A minibinder for an Echinostoma caproni Retrotrans_gag protein

The target is a Retrotrans_gag domain-containing protein from Echinostoma caproni, possibly a single domain of it: MPALISILDSLSPNSQSSKPCSPISIPEKFAIGNNYNRWETQTQIYLRNFPRDKQADLVYRLPTGEALDIVSESRILDHKITDDTFKRVRQLLDTPKLAIEYRREIHSRRQLADENVCTYVRALRHLADRAFPNLSSSERNQRILEQPIEGTSSTSTQKEFYLQHPEELDEAVARVELLERRIAVMVRQSGA

The starting binder has 63 residues: SYDDDYLSDDLDDDAVLARLEASPSFVSGALFWLSYNVDDPDNENAQRLLRIMVRYYARKAAQ

Computed backbone of the complex, before any changes:
């Protein structure tokens, strides 16, 4: 690797190194809301100049603010970079700034006292759709399952069932909502 | 929950109503169970629970 860099310098054209620093420039820092594709491209070009075992530490210096917090919590860069590393980093960092607020809301969302499990899980899915717009439905469900579970083991089991069977969740919510409307009508008719 | 027994032969209607008033999780489970059972007019426990739920919501609305 270092010897290759020396060879490349000797291959410069007839100009004495007056080129801008474009091919080997240190990538810009990355903040949530920046152009992820451009940043990743610049970063991967830069990393080609270094041994693979040093690349994670070099990438770790680039995220700032919320982006650094996300990468640090994920521990993706605590390991040697692999062919899959930037796919995983994209899933976390190629996101609107507003999506970060939805991620916080997921972590604080608890089942309300008068909220059944299927309504609670549907609310979590709606938050996850906004919090992780670049993930698949399966990956979003996994993020919901990783959230700390409050309540009984029965609540945990029902949460997992509905995340794995979304059509059953939609039907269950619809049935409960219809029943609630029927009861409301019956209450009005009896209470004249 | 799915597996709760919302109507026990040992509980009268007022005891079921008191449990509904004391436990939001019991209300949620009762609604869920009833939503799958209320359309069977021969399910006596479902029809009983429906009447109790109407009483519960009427009292809640009066508050």
């Amino acid at each position: 690797m270092p010897a290759l860099i020396s060879i490349l310098d000797s291959l410069s054209p007839n100009s004495q190194s007056s080129k801008p620093c474009s091919p080997i420039s240190i990538p810009e820092k990355f903040a949530i809301g920046n152009n992820y594709n451009r940043w990743e491209t610049q970063t991967q070009i830069y990393l080609r100049n270094f041994p693979r075992d040093k690349q994670a530490d070099l990438v770790y210096r680039l995220p700032t603010g919320e982006a650094l917090d996300i990468v640090s919590e994920s521990r993706i860069l605590d390991h040697k970079i692999t062919d899959d590393t930037f796919k995983r980093v994209r899933q976390l960092l190629d996101t609107p700034k507003l999506a970060i607020e939805y991620r916080r809301e997921i972590h604080s969302r608890r089942q309300l006292a008068d909220e059944n499990v299927c309504t609670y899980v549907r609310a979590l899915r709606h938050l996850a759709d906004r919090a992780f717009p670049n993930l698949s439905s399966s990956e979003r469900n996994q993020r919901i399952l990783e959230q700390p579970i409050e309540g009984t083991s029965s609540t945990s089991t029902q949460k997992e069932f509905y995340l794995q069977h979304p059509e059953e969740l939609d039907e269950a919510v619809a049935r409960v909502e219809l029943l609630e409307r029927r009861i409301a009508v019956m209450v009005r008719q009896s209470g004249a | 929950s799915y597996d709760d027994d919302y109507l026990s032969d040992d509980l009268d209607d007022d005891a079921v109503l008191a449990r509904l008033e004391a436990s939001p999780s019991f209300v949620s489970g009762a609604l869920f169970w009833l939503s799958y059972n209320v359309d069977d007019p021969d399910n006596e426990n479902a029809q009983r629970l429906l009447r109790i739920m109407v009483r519960y919501y009427a009292r809640k609305a009066a508050q």

Every residue numbered above 100 here is the target's, and the rest are the binder's. The site centers on a target helix bearing hydrophobic V176, L179, I183, M186 and V187 among charged R175, E180 and R182, with loops around A113 and Y162 nearby. The binder meets it mainly with its second and third helices. All structures and binding outcomes are computed, not measured, and may be mistaken.

1. In the binder's second helix, S25 grazes target A113, and just beyond that helix V38 rests on R182. How does predicted affinity change with S25→H + V38→I? It holds about steady, so we keep the starting design. The pose shifts, leaving H25 brushing S153 and I38 brushing R182. Binder S35 loses L179, and D39 trades its salt bridge with R182 for one with R175, which may offset the losses.

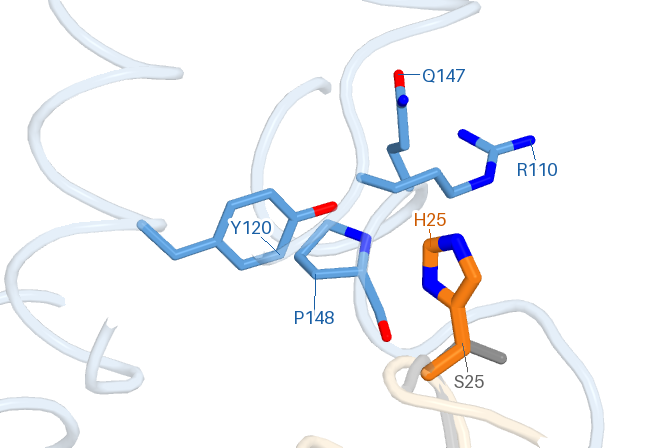
S25→H with target R110, Y120, Q147 and P148; in the close-ups, old side chains are gray, new ones orange and target residues blue. Each close-up shows one of several predicted models, with close polar atoms joined by dashes; the text counts only contacts that most of the models share.

2. Y2, near the binder's N-terminus, lightly touches F161 and Y162, while Y57 in the third helix lies against I183. Does Y2→L + Y57→L strengthen the modelled hold? No, predicted binding gets much weaker. The mutant cannot be placed reliably on the target. Leucine keeps the hydrophobic character but lacks tyrosine's broad ring and hydroxyl, which may matter at either position.

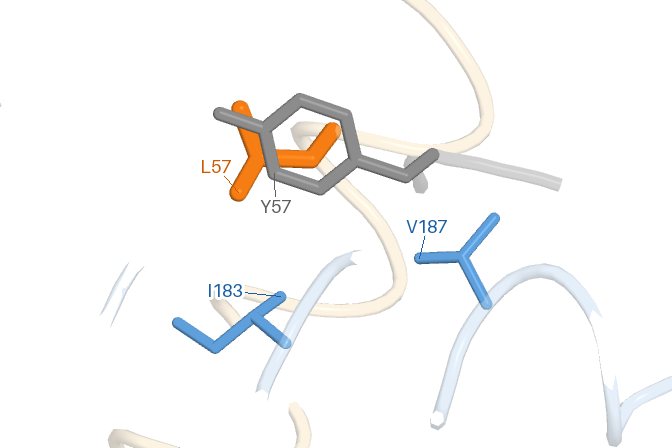
Y57→L with target I183 and V187.

3. Binder L50 sits against I183 and M186, and Y57 shares I183. Is L50→V + Y57→H expected to outperform the best design so far? No, it underperforms in the prediction. Its pose is uncertain, but both side chains are smaller and histidine is more polar, so they plausibly cover this hydrophobic stretch less well.

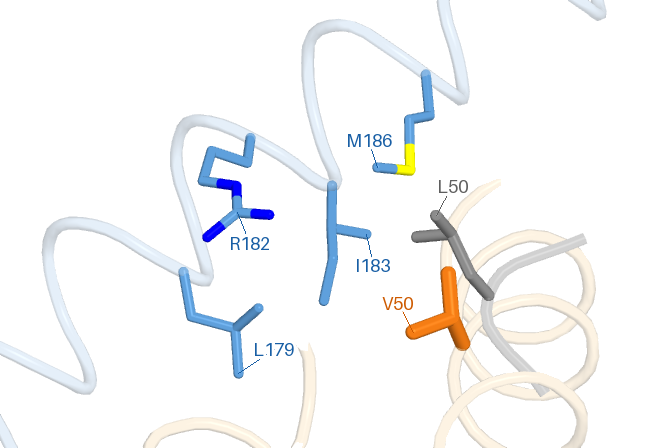
L50→V with target L179, R182, I183 and M186.

4. In the second helix, S28 meets target N116 and L34 meets L179. Would S28→H + L34→R likely compromise the hold? Yes, severely, according to the prediction. No dependable pose emerges. Histidine may crowd the target loop, and arginine brings positive charge to a hydrophobic contact near the target's own arginines.

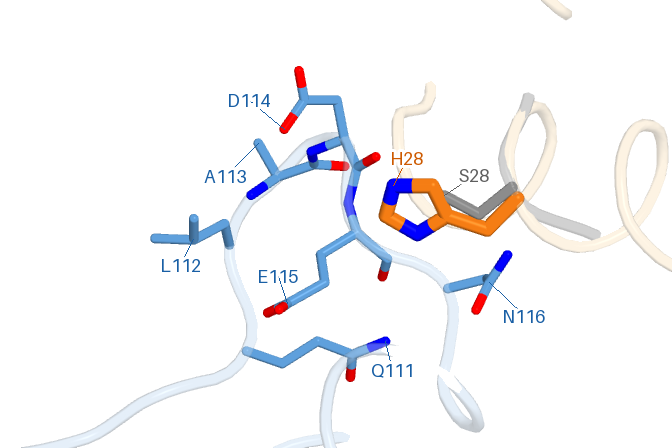
S28→H with target residues Q111 through N116.

5. Binder S35 nestles against R175, V176 and L179, hydrogen bonding through a backbone atom with R175, and L50 covers I183 and M186. Could S35→Y + L50→E give the target a stronger partner? No, the predicted partner is far weaker. With no trustworthy pose, we can only infer that tyrosine overfills serine's space, that glutamate is costly to bury against hydrophobic residues, or both.

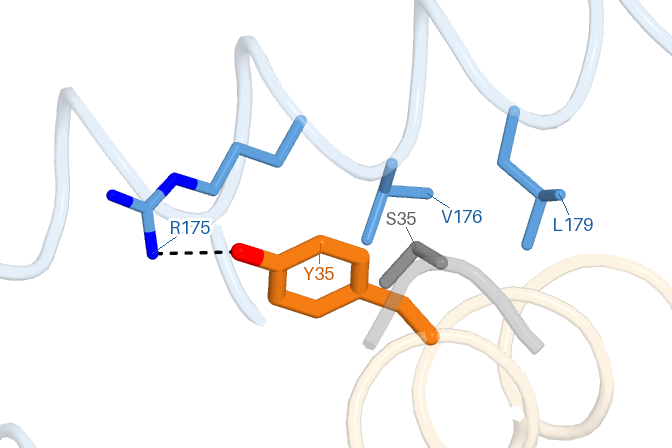
S35→Y with target R175, V176 and L179.

6. Binder Y36 leans on R175, and V54 in the third helix contacts M186 and V187. What does Y36→I + V54→I do to predicted affinity? It falls. I54 keeps valine's partners, but I36 only skims R175, and S35 loses L179. An aromatic face suits arginine's flat, charged end, so losing the ring is a plausible cause, though extra bulk at 54 could also contribute.

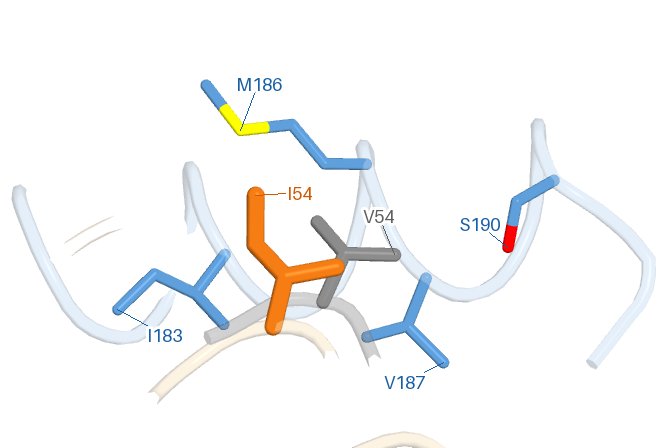
V54→I with target I183, M186, V187 and S190.

7. Midway along the second helix, L31 touches L179 and E180, and F32 touches Y162. Does L31→D + F32→I tighten the computed binding? No, it weakens sharply. The binder's placement becomes unreliable. Aspartate would put negative charge beside E180, while isoleucine removes an aromatic ring, and either could do harm.

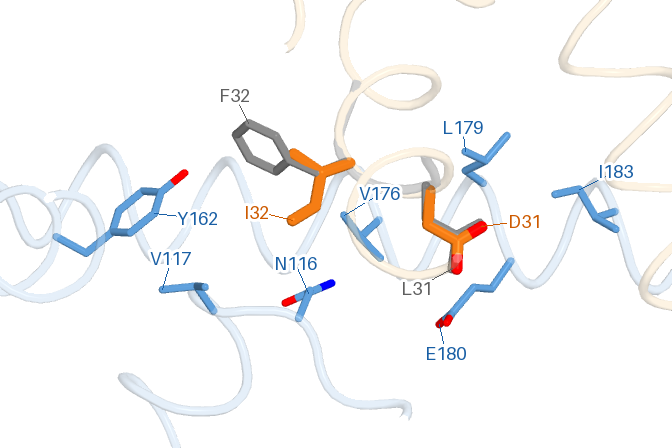
L31→D + F32→I with target residues including V117, Y162, V176, L179 and E180.

8. Return to binder S28, beside N116, and L34, on L179. Is S28→N + L34→F predicted to beat the best design so far? No, it falls short. There is no secure pose to inspect. Both replacements are larger than the originals, so poor fit is possible even though one stays polar and the other hydrophobic.

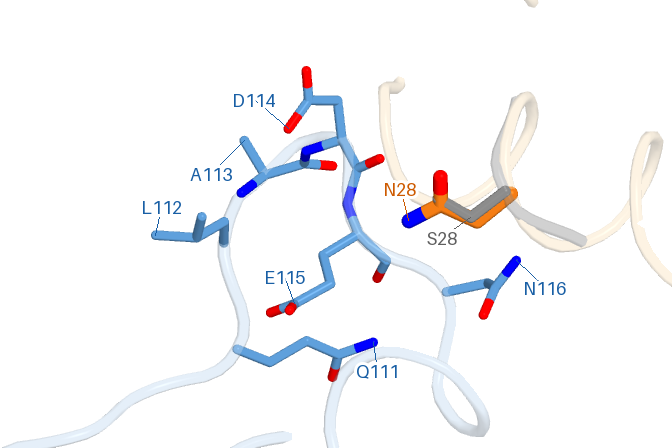
S28→N with target residues Q111 through N116.

9. Binder S25 has only a glancing contact with A113, whereas L34 rests on L179. Would S25→Q + L34→D be expected to loosen the hold? Yes, predicted binding weakens. The pose is again doubtful. Aspartate is a poor partner for leucine and a poor helix former. Mutants with arginine, phenylalanine or aspartate at 34 all lose ground, suggesting that leucine fits well, although each carries another substitution.

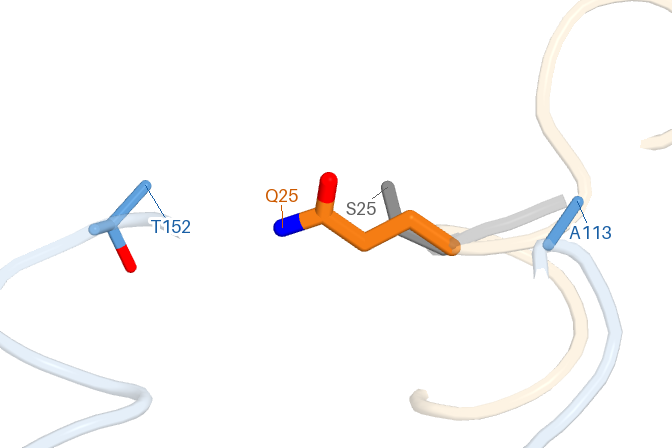
S25→Q with target A113 and T152.

10. Binder S28 lies against N116, and F32 against Y162. Might S28→T + F32→Y, adding just a methyl and a hydroxyl, make a stronger partner? No, the prediction is a weaker one. No convincing pose shows why. Threonine's branching may strain the helix, or tyrosine's hydroxyl may land where it cannot hydrogen bond.

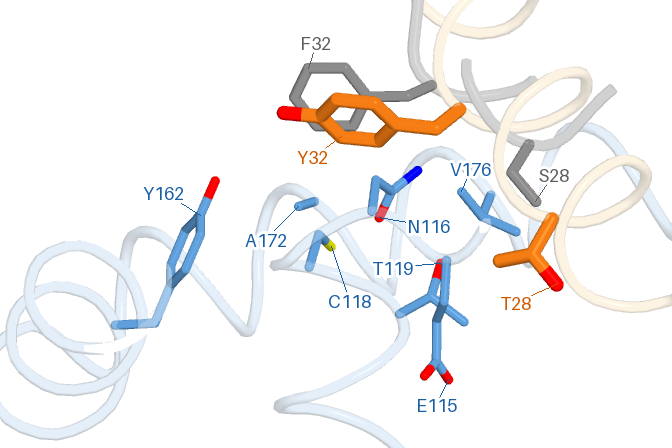
S28→T + F32→Y with target residues including N116, C118, Y162, A172 and V176.

11. Neither R19 in the binder's first helix nor K60 in its third keeps contact with the target. How does predicted affinity respond to R19→E + K60→R? It stays about level, and the starting design remains our reference. The new side chains also stay off the target, which probably explains why even a charge reversal is tolerated.

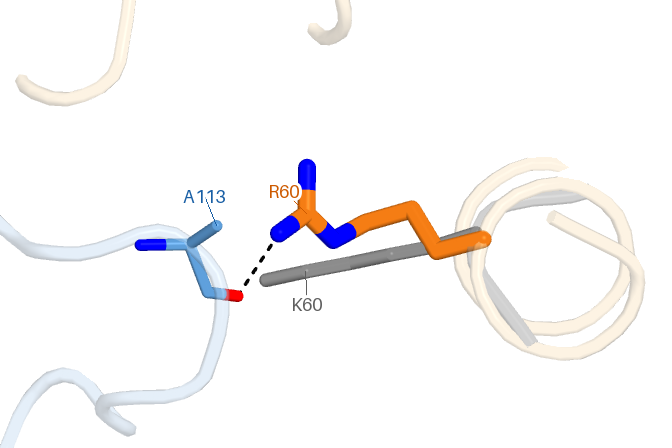
K60→R with target A113.

12. Y6 in the binder's N-terminal loop and R51 in its third helix also lack steady target contacts. Does Y6→F + R51→P strengthen the modelled hold? Yes, predicted binding improves, and this mutant becomes the best design so far. Neither new residue engages the target, but binder P24 gains D114, V38 gains L179, and L50 loses I183. These contacts do not clearly explain the gain. Proline restricts the backbone and might alter how the third helix sits.

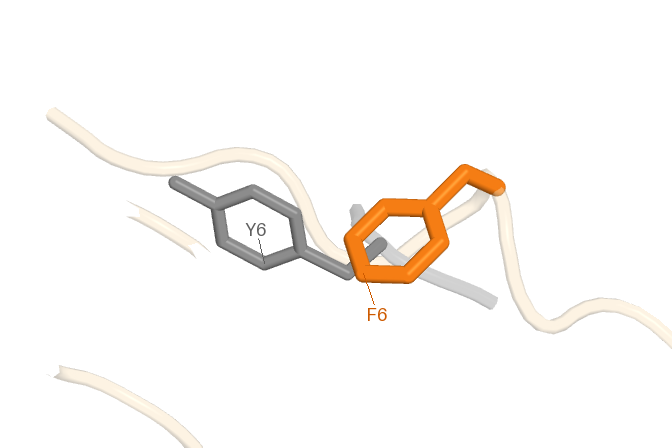
Y6→F, with no target residue near enough to be drawn.

13. With F6 and P51 in place, P24 in the second helix touches A113 and D114, and V54 touches M186 and V187. Is P24→V + V54→A expected to outperform the best design so far? Yes, by a wide predicted margin, so we carry both substitutions forward. The pose shifts: V24 meets Q111 and A113, while A54 keeps only M186. Binder S28 now hydrogen bonds to Q111 and touches V117, and Y2 settles against Y162. L31 and V38 give up L179, and F32 leaves C118, now lying in a hydrophobic pocket. Removing proline, trimming position 54, or both may allow this new seating.

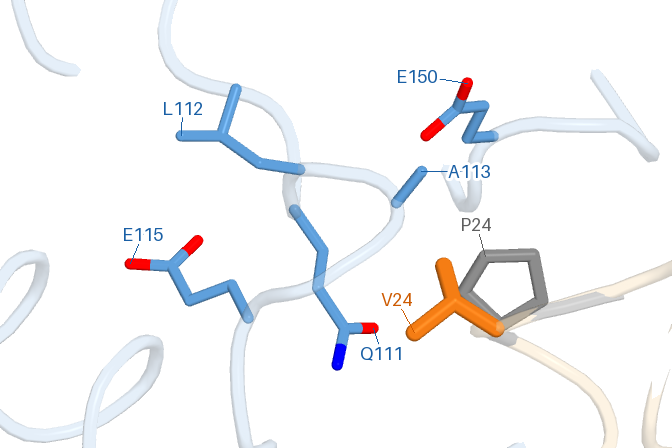
P24→V with target Q111, L112, A113, E115 and E150.

14. Binder F32's pocket consists of V117, F161, A172, V173 and V176, while F26 in the same helix just brushes E160. Would F26→H + F32→L likely compromise the hold? Yes, the predicted loss is large. H26 makes no lasting contact, L32 only grazes A172 and V176, and binder Y2 and W33 both lose Y162. Leucine seems unable to fill the pocket, though the change at 26 may share the blame.

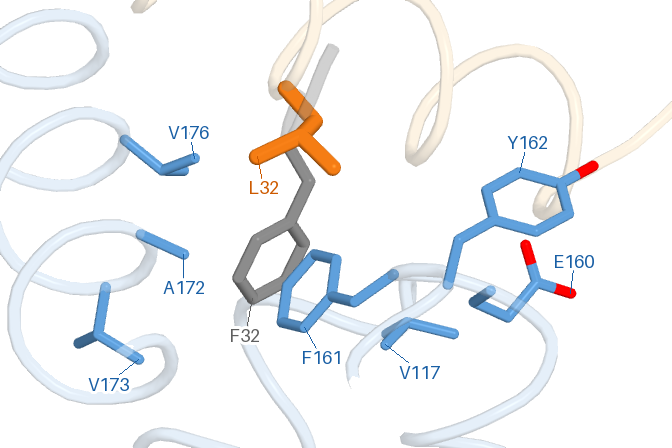
F32→L with target residues including V117, F161, A172, V173 and V176.

15. Binder V24 rests on Q111 and A113, and F32 occupies the pocket by V117 and F161. Could V24→E + F32→A offer the target a stronger partner? No, a much weaker one is predicted. The mutant finds no reliable pose. Alanine would leave the pocket nearly empty, and glutamate would approach a loop that already carries acidic D114 and E115.

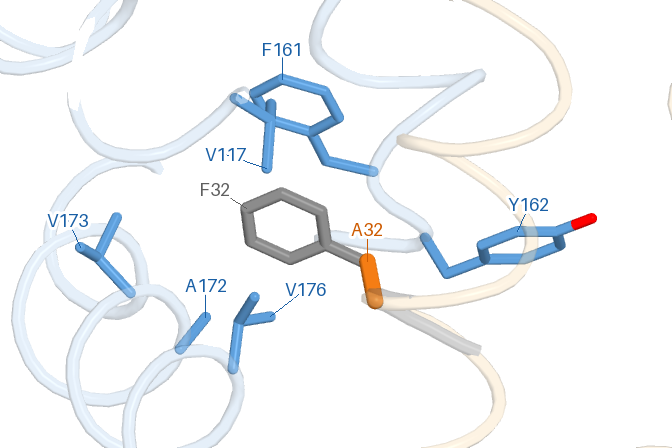
F32→A with target V117, F161, Y162, A172, V173 and V176.

16. Binder F6 lightly touches Y162, and F32 sits in its hydrophobic pocket. Where does F6→N + F32→M take predicted affinity? Steeply down. The pose shifts, N6 has no steady contact, and M32 lies against C118 and V176. Binder L31 gains L179 and Y36 gains A172, but S28 loses V117, and Y2 and W33 lose Y162. Flexible methionine may be a poor stand-in for the ring, and losing F6 may also matter.

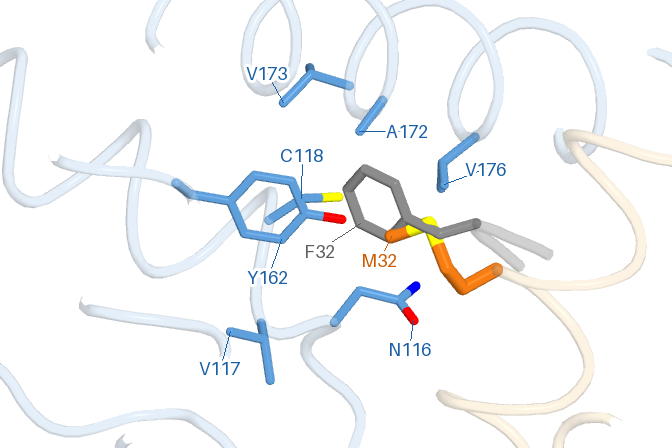
F32→M with target residues including V117, C118, Y162 and V176.

17. Binder F6 grazes Y162, and V24 contacts Q111 and A113. Does restoring the original residues with F6→Y + V24→P strengthen the modelled hold? No, predicted binding is far weaker. Y6 brushes T155, and P24 only skims Q111. Binder V38 regains L179, but L31 loses E180 and W33 loses Y162. Since P51 and A54 remain, they appear insufficient by themselves, and F6, V24 or both seem to support the improved seating.

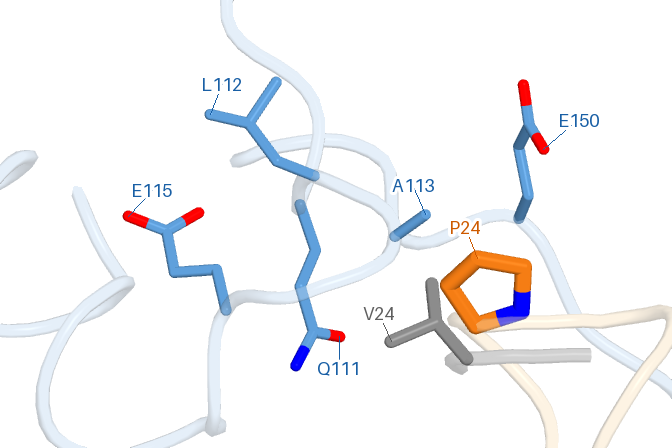
V24→P with target Q111, L112, A113, E115 and E150.

The best design overall is mutant 13, which carries Y6→F + P24→V + R51→P + V54→A and is predicted to bind far better than the start: SYDDDFLSDDLDDDAVLARLEASVSFVSGALFWLSYNVDDPDNENAQRLLPIMARYYARKAAQ

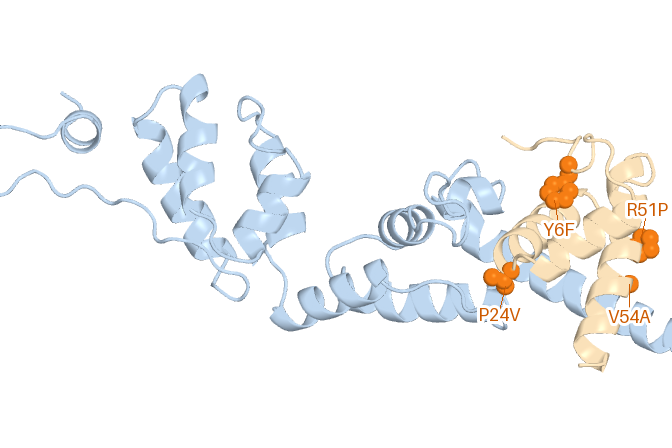
The whole final complex, with the target pale blue, the binder pale orange and the side chains that differ from the start as orange spheres.

What does this target want from a binder? The predictions favor phenylalanine at 32, filling the pocket of V117, F161, A172, V173 and V176. Along the target helix they favor leucines at 31, 34 and 50, against V176, L179, I183 and M186, with small S35 fitting closely and alanines at 54 and 58 meeting M186 and V187. Around this core, Y36 leans on R175, D39 forms a salt bridge with R182, and Y57 covers I183 while hydrogen bonding to E180. At the target's loops, V24 and small, polar S28 engage Q111, while aromatic Y2 and W33 meet Y162, with Y2 also hydrogen bonding to its backbone. F6 and P51 belong to the favored combination for less clear reasons.

The predictions argue against charges on the hydrophobic contacts, extra bulk at 28 or 35, and replacing F32, Y36 or Y57. Because every mutant pairs two substitutions, these preferences for individual positions remain inferences.